Nanobody variants against a GOLD domain-containing protein

The target is a GOLD domain-containing protein from Flavobacteriaceae.

Target sequence: MKSISLIALFTLHLSFTACKTDDTPNDIICTLEYVYGLNVTLIDATNSNKITEDITVVATDGNYEEILTLGVDSFFGAGERAGTYTITITSANYQTYVSNPIELDANECHVIPKVIEITLQPI

Starting nanobody, numbered sequentially along the chain: QWQLVESGGGLVQAGGSLRLSCTASGFTHSDALMGWYRQTAGNEREWVAFIEHGKRTSYADSVKGRFTISRDNAKNTVYLQMNSLKPEDTAVYYCAAASPGYLEPSWGQGTPVTVSS

Co-folded model of the target and the binder:
Amino acid sequence: MKSISLIALFTLHLSFTACKTDDTPNDIICTLEYVYGLNVTLIDATNSNKITEDITVVATDGNYEEILTLGVDSFFGAGERAGTYTITITSANYQTYVSNPIELDANECHVIPKVIEITLQPI
Amino acid sequence: QWQLVESGGGLVQAGGSLRLSCTASGFTHSDALMGWYRQTAGNEREWVAFIEHGKRTSYADSVKGRFTISRDNAKNTVYLQMNSLKPEDTAVYYCAAASPGYLEPSWGQGTPVTVSS
Repeated sequence: MKSISLIALFTLHLSFTACKTDDTPNDIICTLEYVYGLNVTLIDATNSNKITEDITVVATDGNYEEILTLGVDSFFGAGERAGTYTITITSANYQTYVSNPIELDANECHVIPKVIEITLQPI
Repeated sequence: QWQLVESGGGLVQAGGSLRLSCTASGFTHSDALMGWYRQTAGNEREWVAFIEHGKRTSYADSVKGRFTISRDNAKNTVYLQMNSLKPEDTAVYYCAAASPGYLEPSWGQGTPVTVSS
């Protein structure tokens, strides 16, 4: 019997097992906070000013629909709700904008925020 | 006026099951991140499970496959179904919520669960 081959196989297997330590954290500590998934800033294409007035920002995910809420100068929504969103922006002063699909992911704890800048063309 | 009330805790033998309930009052539960934490004496609260506004769920590794979180938005209630219970699941279980526009999370008073061997 090839004793050297058996010892080499055991040593190799133990070495591979020892080298396969978990390289990701096992104990994720989730904070209890409310995280908005969408943070949308609107920019006027002609003057680069932020647009906050006379504008409606809607996020949709299939049958789910939400009007985003104005914060200081950006629009927020999709709080703790992952999904695939389309943003539709309507205004009397700007051309209607419809986004491509936006994949909003979550980790184990929270939705992962997307910060989005959209430039709108005046009518 | 707004608070979380847990129920369903108790004594159960290893391998058994319990269902915890958490009912919210004073706000609409449906757009909140809801969850369960647990705490043993002398330790920090340990995250157990979350359920999102869109009903997506997540679990700590120690409970995956054994615990199931769910919500009934019409009743403002979140459930934790605990199956295949082990003595190490013995803890006080707290319901928790994070809501839009609130800086601080909300906590229930806790419901004790004891799993005997």

All structures and binding effects here are computed, and would need experiments to confirm them.

With Asp31→Asn, Met34→Ile, Ser99→Asn and Pro105→Ala, the binder may well bind the target far less avidly than the starting design, the prediction suggests. Originally, Asp31 in CDR1 has a backbone hydrogen bond with target Tyr34, and Met34 has no lasting contact. In CDR3, Ser99 grazes target Tyr34 and Pro105 rests against target Leu32. The variant cannot be placed reliably, so the cause is unresolved, and the starting design stays.

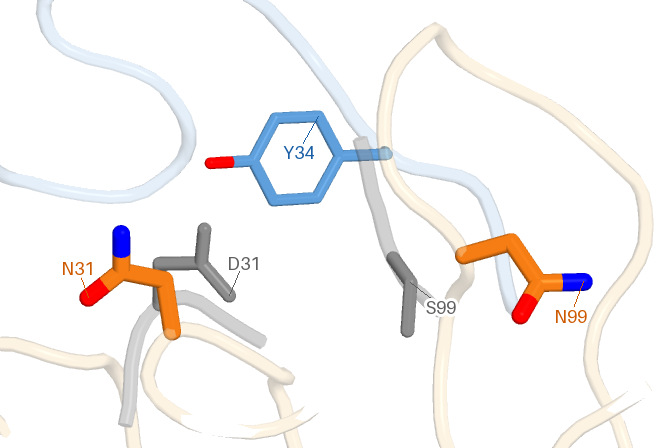
Asp31→Asn and Ser99→Asn near target Tyr34, overlaid on the earlier pose, with old side chains gray, new ones orange and target residues blue. These views use one predicted model apiece and draw its polar contacts as dashes; the description keeps to bonds found in a majority of the models.

Carrying Ala96→Thr, the binder is predicted to attach much less firmly. Ala96 in CDR3 lies against target Leu32, and no dependable pose emerges with threonine. Its branched, partly polar side chain probably fits poorly so close to the leucine. Alanine is kept.

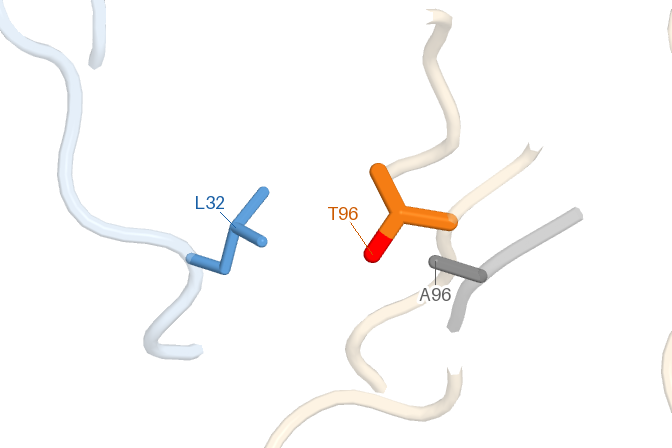
Ala96→Thr beside target Leu32.

With Glu52→Phe in place, the modelled binder plausibly binds far better. Glu52 in CDR2 hydrogen-bonds to the backbone of target Ala82, but also presses its negative charge against target Glu80. Phe52 gives up that bond and packs against target Glu80, Cys109 and His110, while binder His53 gains a hydrogen bond to the backbone of target Gly79. Relief of repulsion and a broader packing surface probably both help. This becomes the best design so far.

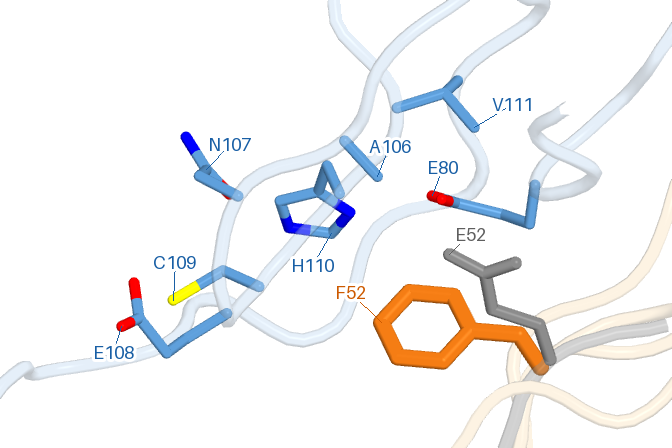
Glu52→Phe with target Glu80 and the stretch from Ala106 to Val111.

With Asp31→Tyr, Phe52→Val, Arg56→Lys and Ser99→Tyr, predicted binding is far less avid than for the best design so far. Besides the Phe52 ring, this replaces two residues near target Tyr34, along with Arg56, which touches target Ala106 and bonds to the backbone of target Asn107. Valine may be too small to stand in for the ring, but the pose is uncertain and no substitution is isolated.

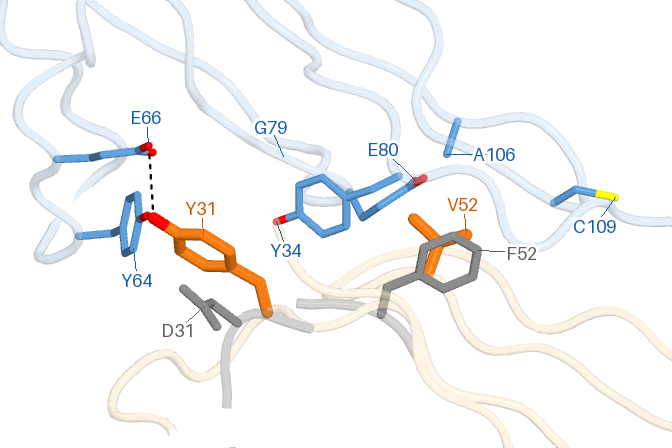
Phe52→Val and Asp31→Tyr, with target residues including Tyr34, Glu80 and Cys109.

Carrying Pro100→Phe, the binder is expected to attach much less firmly. Pro100 in CDR3 sits against target Tyr34, and phenylalanine keeps that contact while reaching target Tyr36 and Thr69. Binder Tyr37 gains a bond to the backbone of target Leu32, and His53 loses its bond to target Gly79. The contacts do not readily explain so large a drop; perhaps proline's rigidity helps shape the loop. Proline stays.

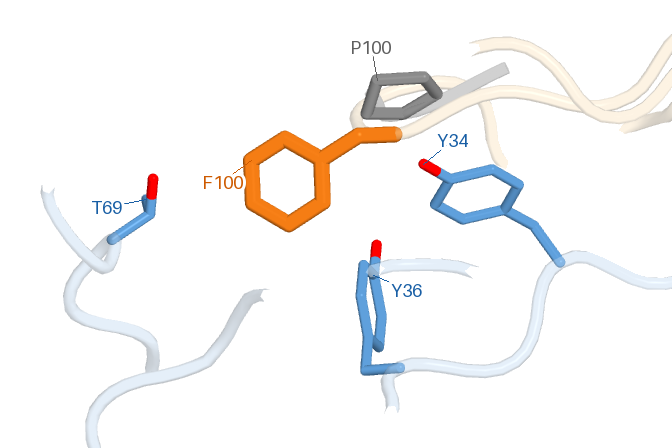
Pro100→Phe with target Tyr34, Tyr36 and Thr69.

With Phe52→Tyr and Ala98→Asn in place, the modelled binder plausibly binds worse. Tyr52 adds hydrogen bonds to the backbone of target Glu108 and Cys109 but leaves target His110. Ala98 in CDR3 fits against target Leu32, Glu33 and Tyr34, whereas Asn98 bonds to that leucine's backbone. Nearby packing rearranges, and binder His53 loses its bond to target Gly79. The new polar bonds apparently do not repay what is lost, and neither substitution is kept.

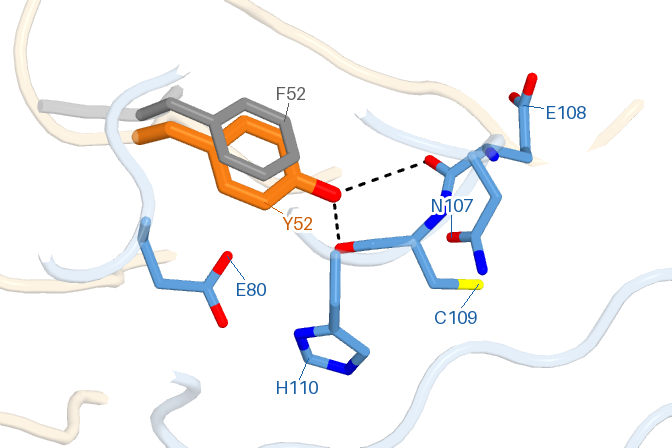
Phe52→Tyr with target Glu80 and Asn107 through His110.

With Ala98→Gly, the prediction is that the binder may well bind far less avidly. Glycine removes the methyl group from a residue lying against target Leu32, Glu33 and Tyr34, and no trustworthy pose remains. Lost packing and a looser CDR3 are both reasonable explanations.

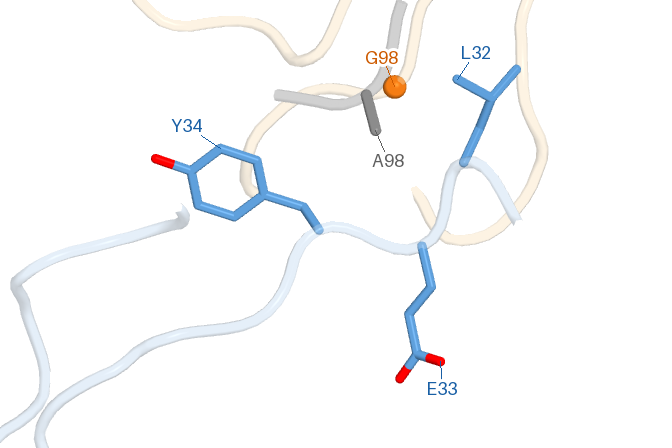
Ala98→Gly beside target Leu32, Glu33 and Tyr34.

Carrying His53→Lys and Pro105→Phe, the binder is computed to attach far less firmly. His53 packs against target Tyr64 and Arg81 and bonds to the target backbone at Gly79 and Glu80. Lys53 instead forms a salt bridge with target Asp61, while approaching the like charge of target Arg81. Position 105 moves from target Leu32 to Tyr34 and Glu80. The whole binder shifts, breaking its Tyr37 bond to target Cys30 and its Phe50 contact with target Leu32. That disruption may outweigh the salt bridge.

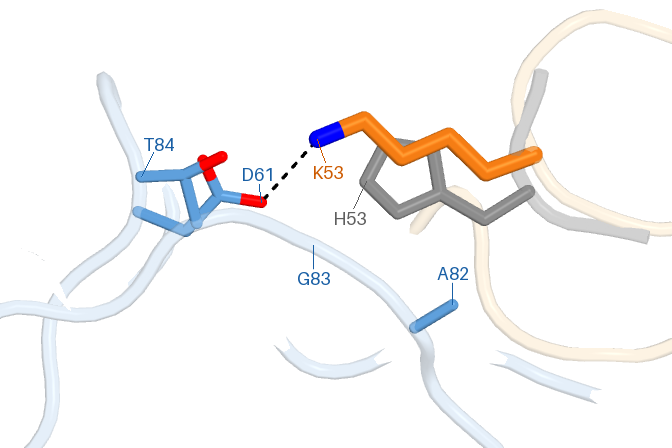
His53→Lys with target Asp61, Ala82, Gly83 and Thr84, the old binder overlaid on the new pose.

With Arg56→Gln, Ala98→His, Pro100→Phe and Gly101→Ile in place, binding is predicted to be far worse. Beforehand, Arg56 meets target Ala106 and Asn107, Ala98 and Pro100 both meet target Tyr34, and Gly101 skims target Tyr36. The new contacts cannot be assigned reliably. Pro100→Phe is unfavorable alone and could be enough, though histidine may also crowd position 98.

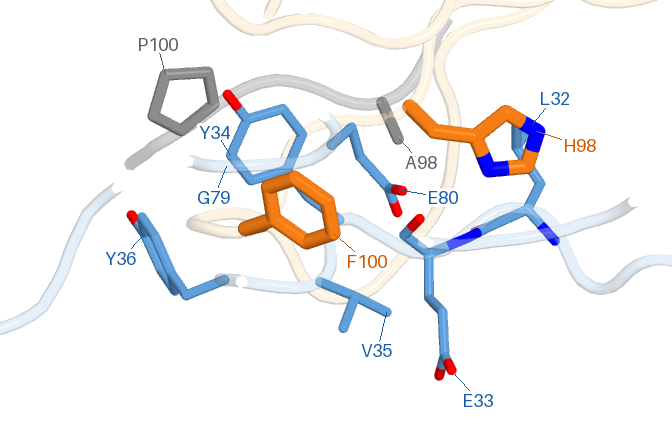
Pro100→Phe and Ala98→His overlaid on the earlier pose, with target Leu32 through Tyr36, Gly79 and Glu80.

With Asp31→Asn, Phe52→Tyr, His53→Gly and Ser99→Asn, the modelled binder may well bind much less avidly. Positions 31 and 99 meet target Tyr34 as before, and Tyr52 trades contact with target His110 for a bond to the backbone of target Cys109. Gly53 only brushes target Glu80, losing the histidine's packing and hydrogen bonds. That is the most conspicuous loss, although its share of the outcome is unknown.

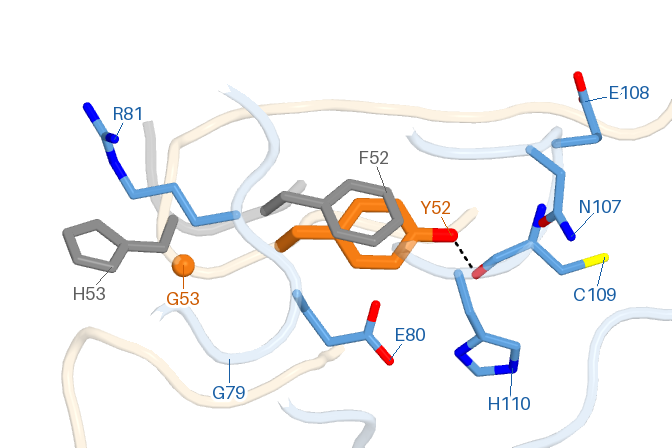
Phe52→Tyr and His53→Gly with target Gly79 through Arg81 and Asn107 through His110.

Carrying His53→Thr, the binder is predicted to attach less firmly. Threonine still bonds to the backbone of target Gly79 and Glu80, but lacks the ring's contact with target Tyr64 and Arg81. The missing packing probably accounts for the decline. The best design so far still carries only Glu52→Phe.

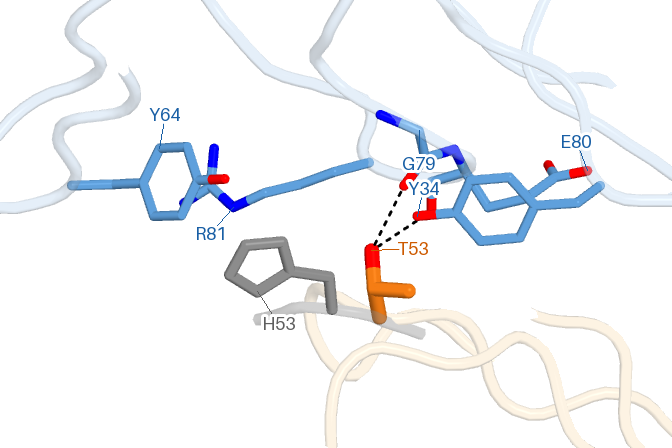
His53→Thr with target Tyr34, Tyr64, Gly79, Glu80 and Arg81.

With Phe50→Ile, Arg56→Lys, Ser58→Lys and Pro100→Asp in place, the binder plausibly binds far worse, as computed. In CDR2, Phe50 covers target Cys30, Leu32 and Cys109, while Arg56 and Ser58 bond to the target backbone at Asn107 and Glu108. These residues change together with the proline facing target Tyr34, and no reliable pose results. Adding lysine near an acidic target residue does not appear to compensate.

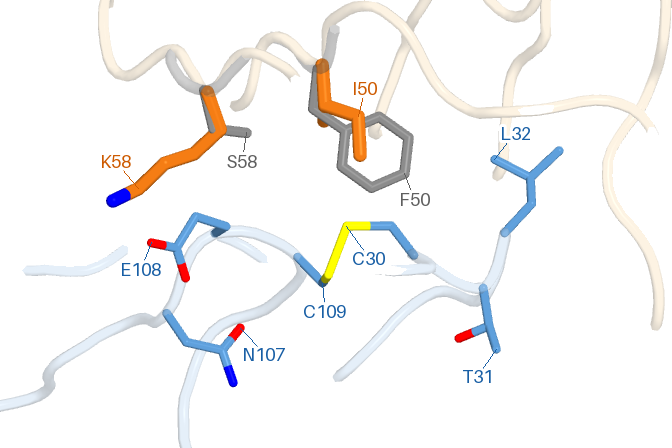
Phe50→Ile and Ser58→Lys overlaid on the earlier pose, with target Cys30 through Leu32 and Asn107 through Cys109.

With Phe52→Asn, Ser58→His, Ser99→Ile and Pro100→Glu, much less avid binding is expected. The replaced residues contact target Glu80, Glu108 through His110, and Tyr34, and the variant's placement is too uncertain to show what survives. Losing both the aromatic ring and the proline is a plausible cause.

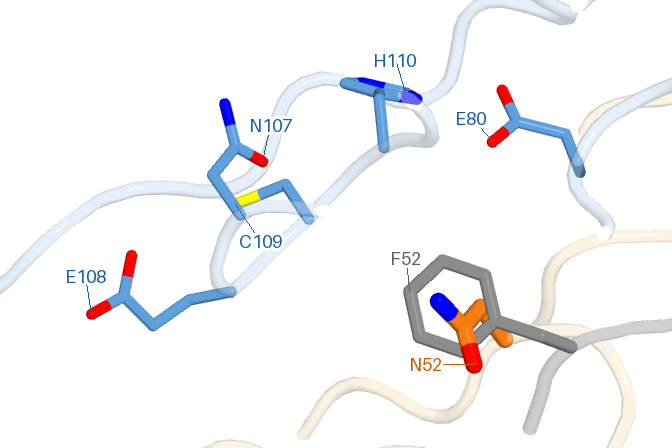
Phe52→Asn with target Glu80 and Asn107 through His110.

Carrying Phe50→Trp and Phe52→Asn, the binder is predicted to attach far less firmly. Both phenylalanines lie against target Cys109, and without them the model finds no convincing pose. Tryptophan may be too bulky and asparagine too small and polar, but their effects cannot be separated.

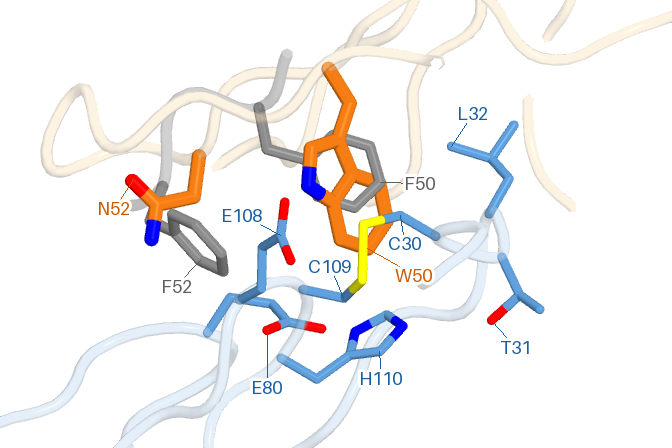
Phe50→Trp and Phe52→Asn with target residues including Cys30, Leu32, Glu80 and Cys109.

With Phe52→Arg, Arg56→Gly, Ser99→Asn and Gly101→Lys in place, the modelled binder plausibly binds much worse. Arg52 lies against target Glu80 and bonds to the backbone of target Cys109, but lacks the ring's packing against that cysteine and target His110. Gly56 loses the contacts with target Ala106 and Asn107, Asn99 still grazes target Tyr34, and Lys101 finds no lasting partner. Placing an opposite charge beside target Glu80 seems insufficient in this combination.

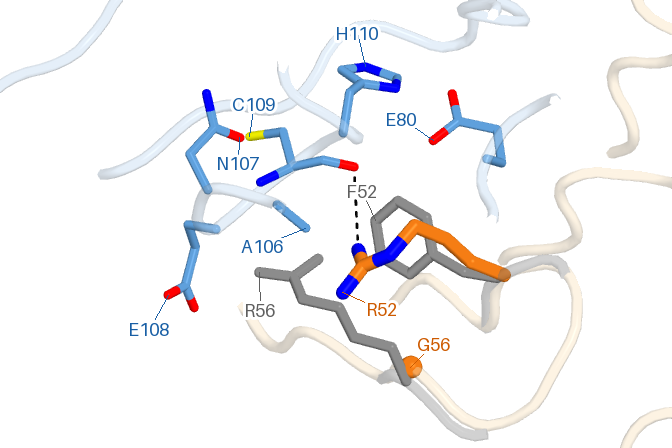
Phe52→Arg and Arg56→Gly with target Glu80 and Ala106 through His110, the old binder overlaid on the new pose.

With Phe50→Leu, Ser58→Tyr, Ala98→Pro and Gly101→Trp, the binder may well bind far less avidly, by prediction. Leu50 only skims target Ile28 and Leu32, and position 58 leaves target Glu108 for Asp27 and Ile28. Pro98 keeps alanine's partners, while Trp101 has no stable contact. The binder settles differently, losing its Leu33 contact with target Glu80 and its Tyr37 bond to target Cys30. Weaker CDR2 packing may underlie the shift.

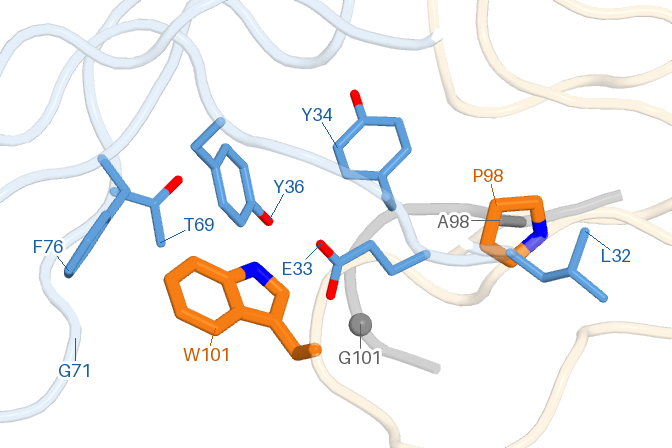
Ala98→Pro and Gly101→Trp with target residues including Leu32, Glu33, Tyr34 and Tyr36.

Carrying His53→Thr, Arg56→Leu, Ser99→Ile and Tyr102→Ile, the binder is predicted to attach more firmly. Thr53 gives up target Tyr64 and Arg81 but bonds to target Gly79 and Glu80. Unlike threonine introduced alone, it also keeps the backbone-to-backbone bond with that glutamate and packs against it. Leu56 loses the bond to target Asn107 and just brushes target Ala82 and Ala106. Position 99 still grazes target Tyr34, and position 102 still has no steady partner. Since His53→Thr alone is unfavorable, the gain appears to depend on one or more of its companions. All four carry forward into the best design so far.

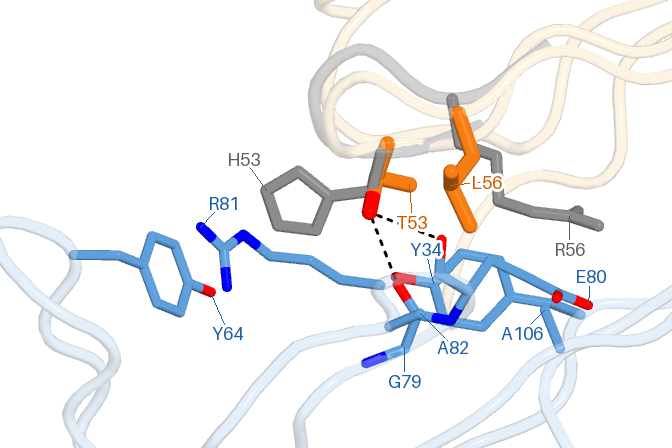
His53→Thr and Arg56→Leu with target residues including Gly79, Glu80, Ala82 and Ala106.

With His29→Val and Lys55→Gly in place, the modelled binder plausibly binds better. Neither position 29 in CDR1 nor position 55 in CDR2 holds a target contact before or after, so contacts do not explain the gain. An effect on loop shape is possible. Both substitutions are kept.

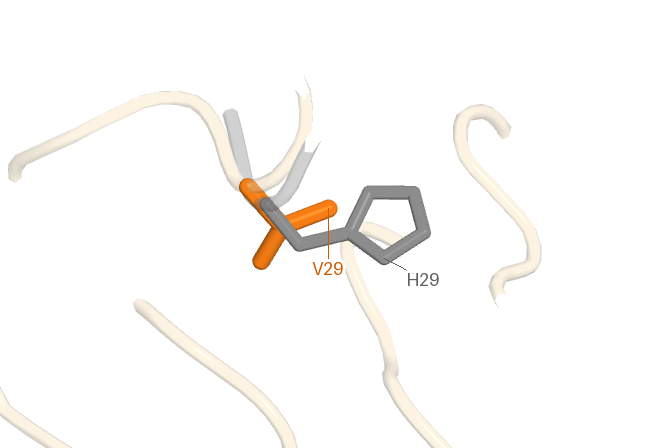
His29→Val, with no target residue near enough to draw.

The best design overall combines His29→Val, Glu52→Phe, His53→Thr, Lys55→Gly, Arg56→Leu, Ser99→Ile and Tyr102→Ile. It is predicted to bind far better than the start, through a confidently modelled interface.

Final sequence: QWQLVESGGGLVQAGGSLRLSCTASGFTVSDALMGWYRQTAGNEREWVAFIFTGGLTSYADSVKGRFTISRDNAKNTVYLQMNSLKPEDTAVYYCAAAIPGILEPSWGQGTPVTVSS

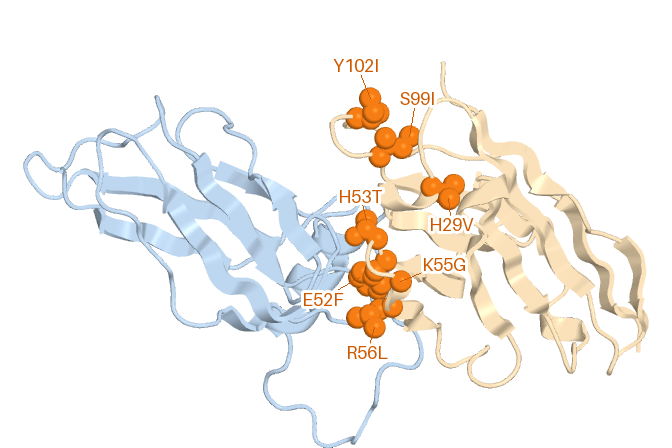
The final complex, with the target pale blue, the binder pale orange and side chains that differ from the start as orange spheres.

The predictions favor a binder that grips this target's loops through close nonpolar packing and hydrogen bonds to the backbone. Target Leu32 is surrounded by binder Tyr37, Phe50, Ala96, Ala98, Pro105 and Trp107, while Ala98 and Pro100 meet target Tyr34. Single substitutions favor alanine over threonine at 96, alanine over glycine at 98, and proline over phenylalanine at 100, which suggests a need for compact side chains and a restrained CDR3. The framework takes part too, with Tyr37 bonding to target Cys30 and Trp47 lying against target Ile28, Cys30 and Glu108.

In CDR2, the clearest preference is for phenylalanine at 52, an uncharged ring against target Glu80, Ala106, Cys109 and His110. The favored designs also keep Phe50 and the small hydroxyl side chain of Ser58, though neither is tested alone. They hold position 53 bonded to the backbone of target Gly79 and Glu80, with threonine favored only alongside other substitutions. The predictions argue against a negative charge at 52, against added bulk or flexibility at the close-fitting CDR3 positions, and against trading established packing for a new hydrogen bond or salt bridge.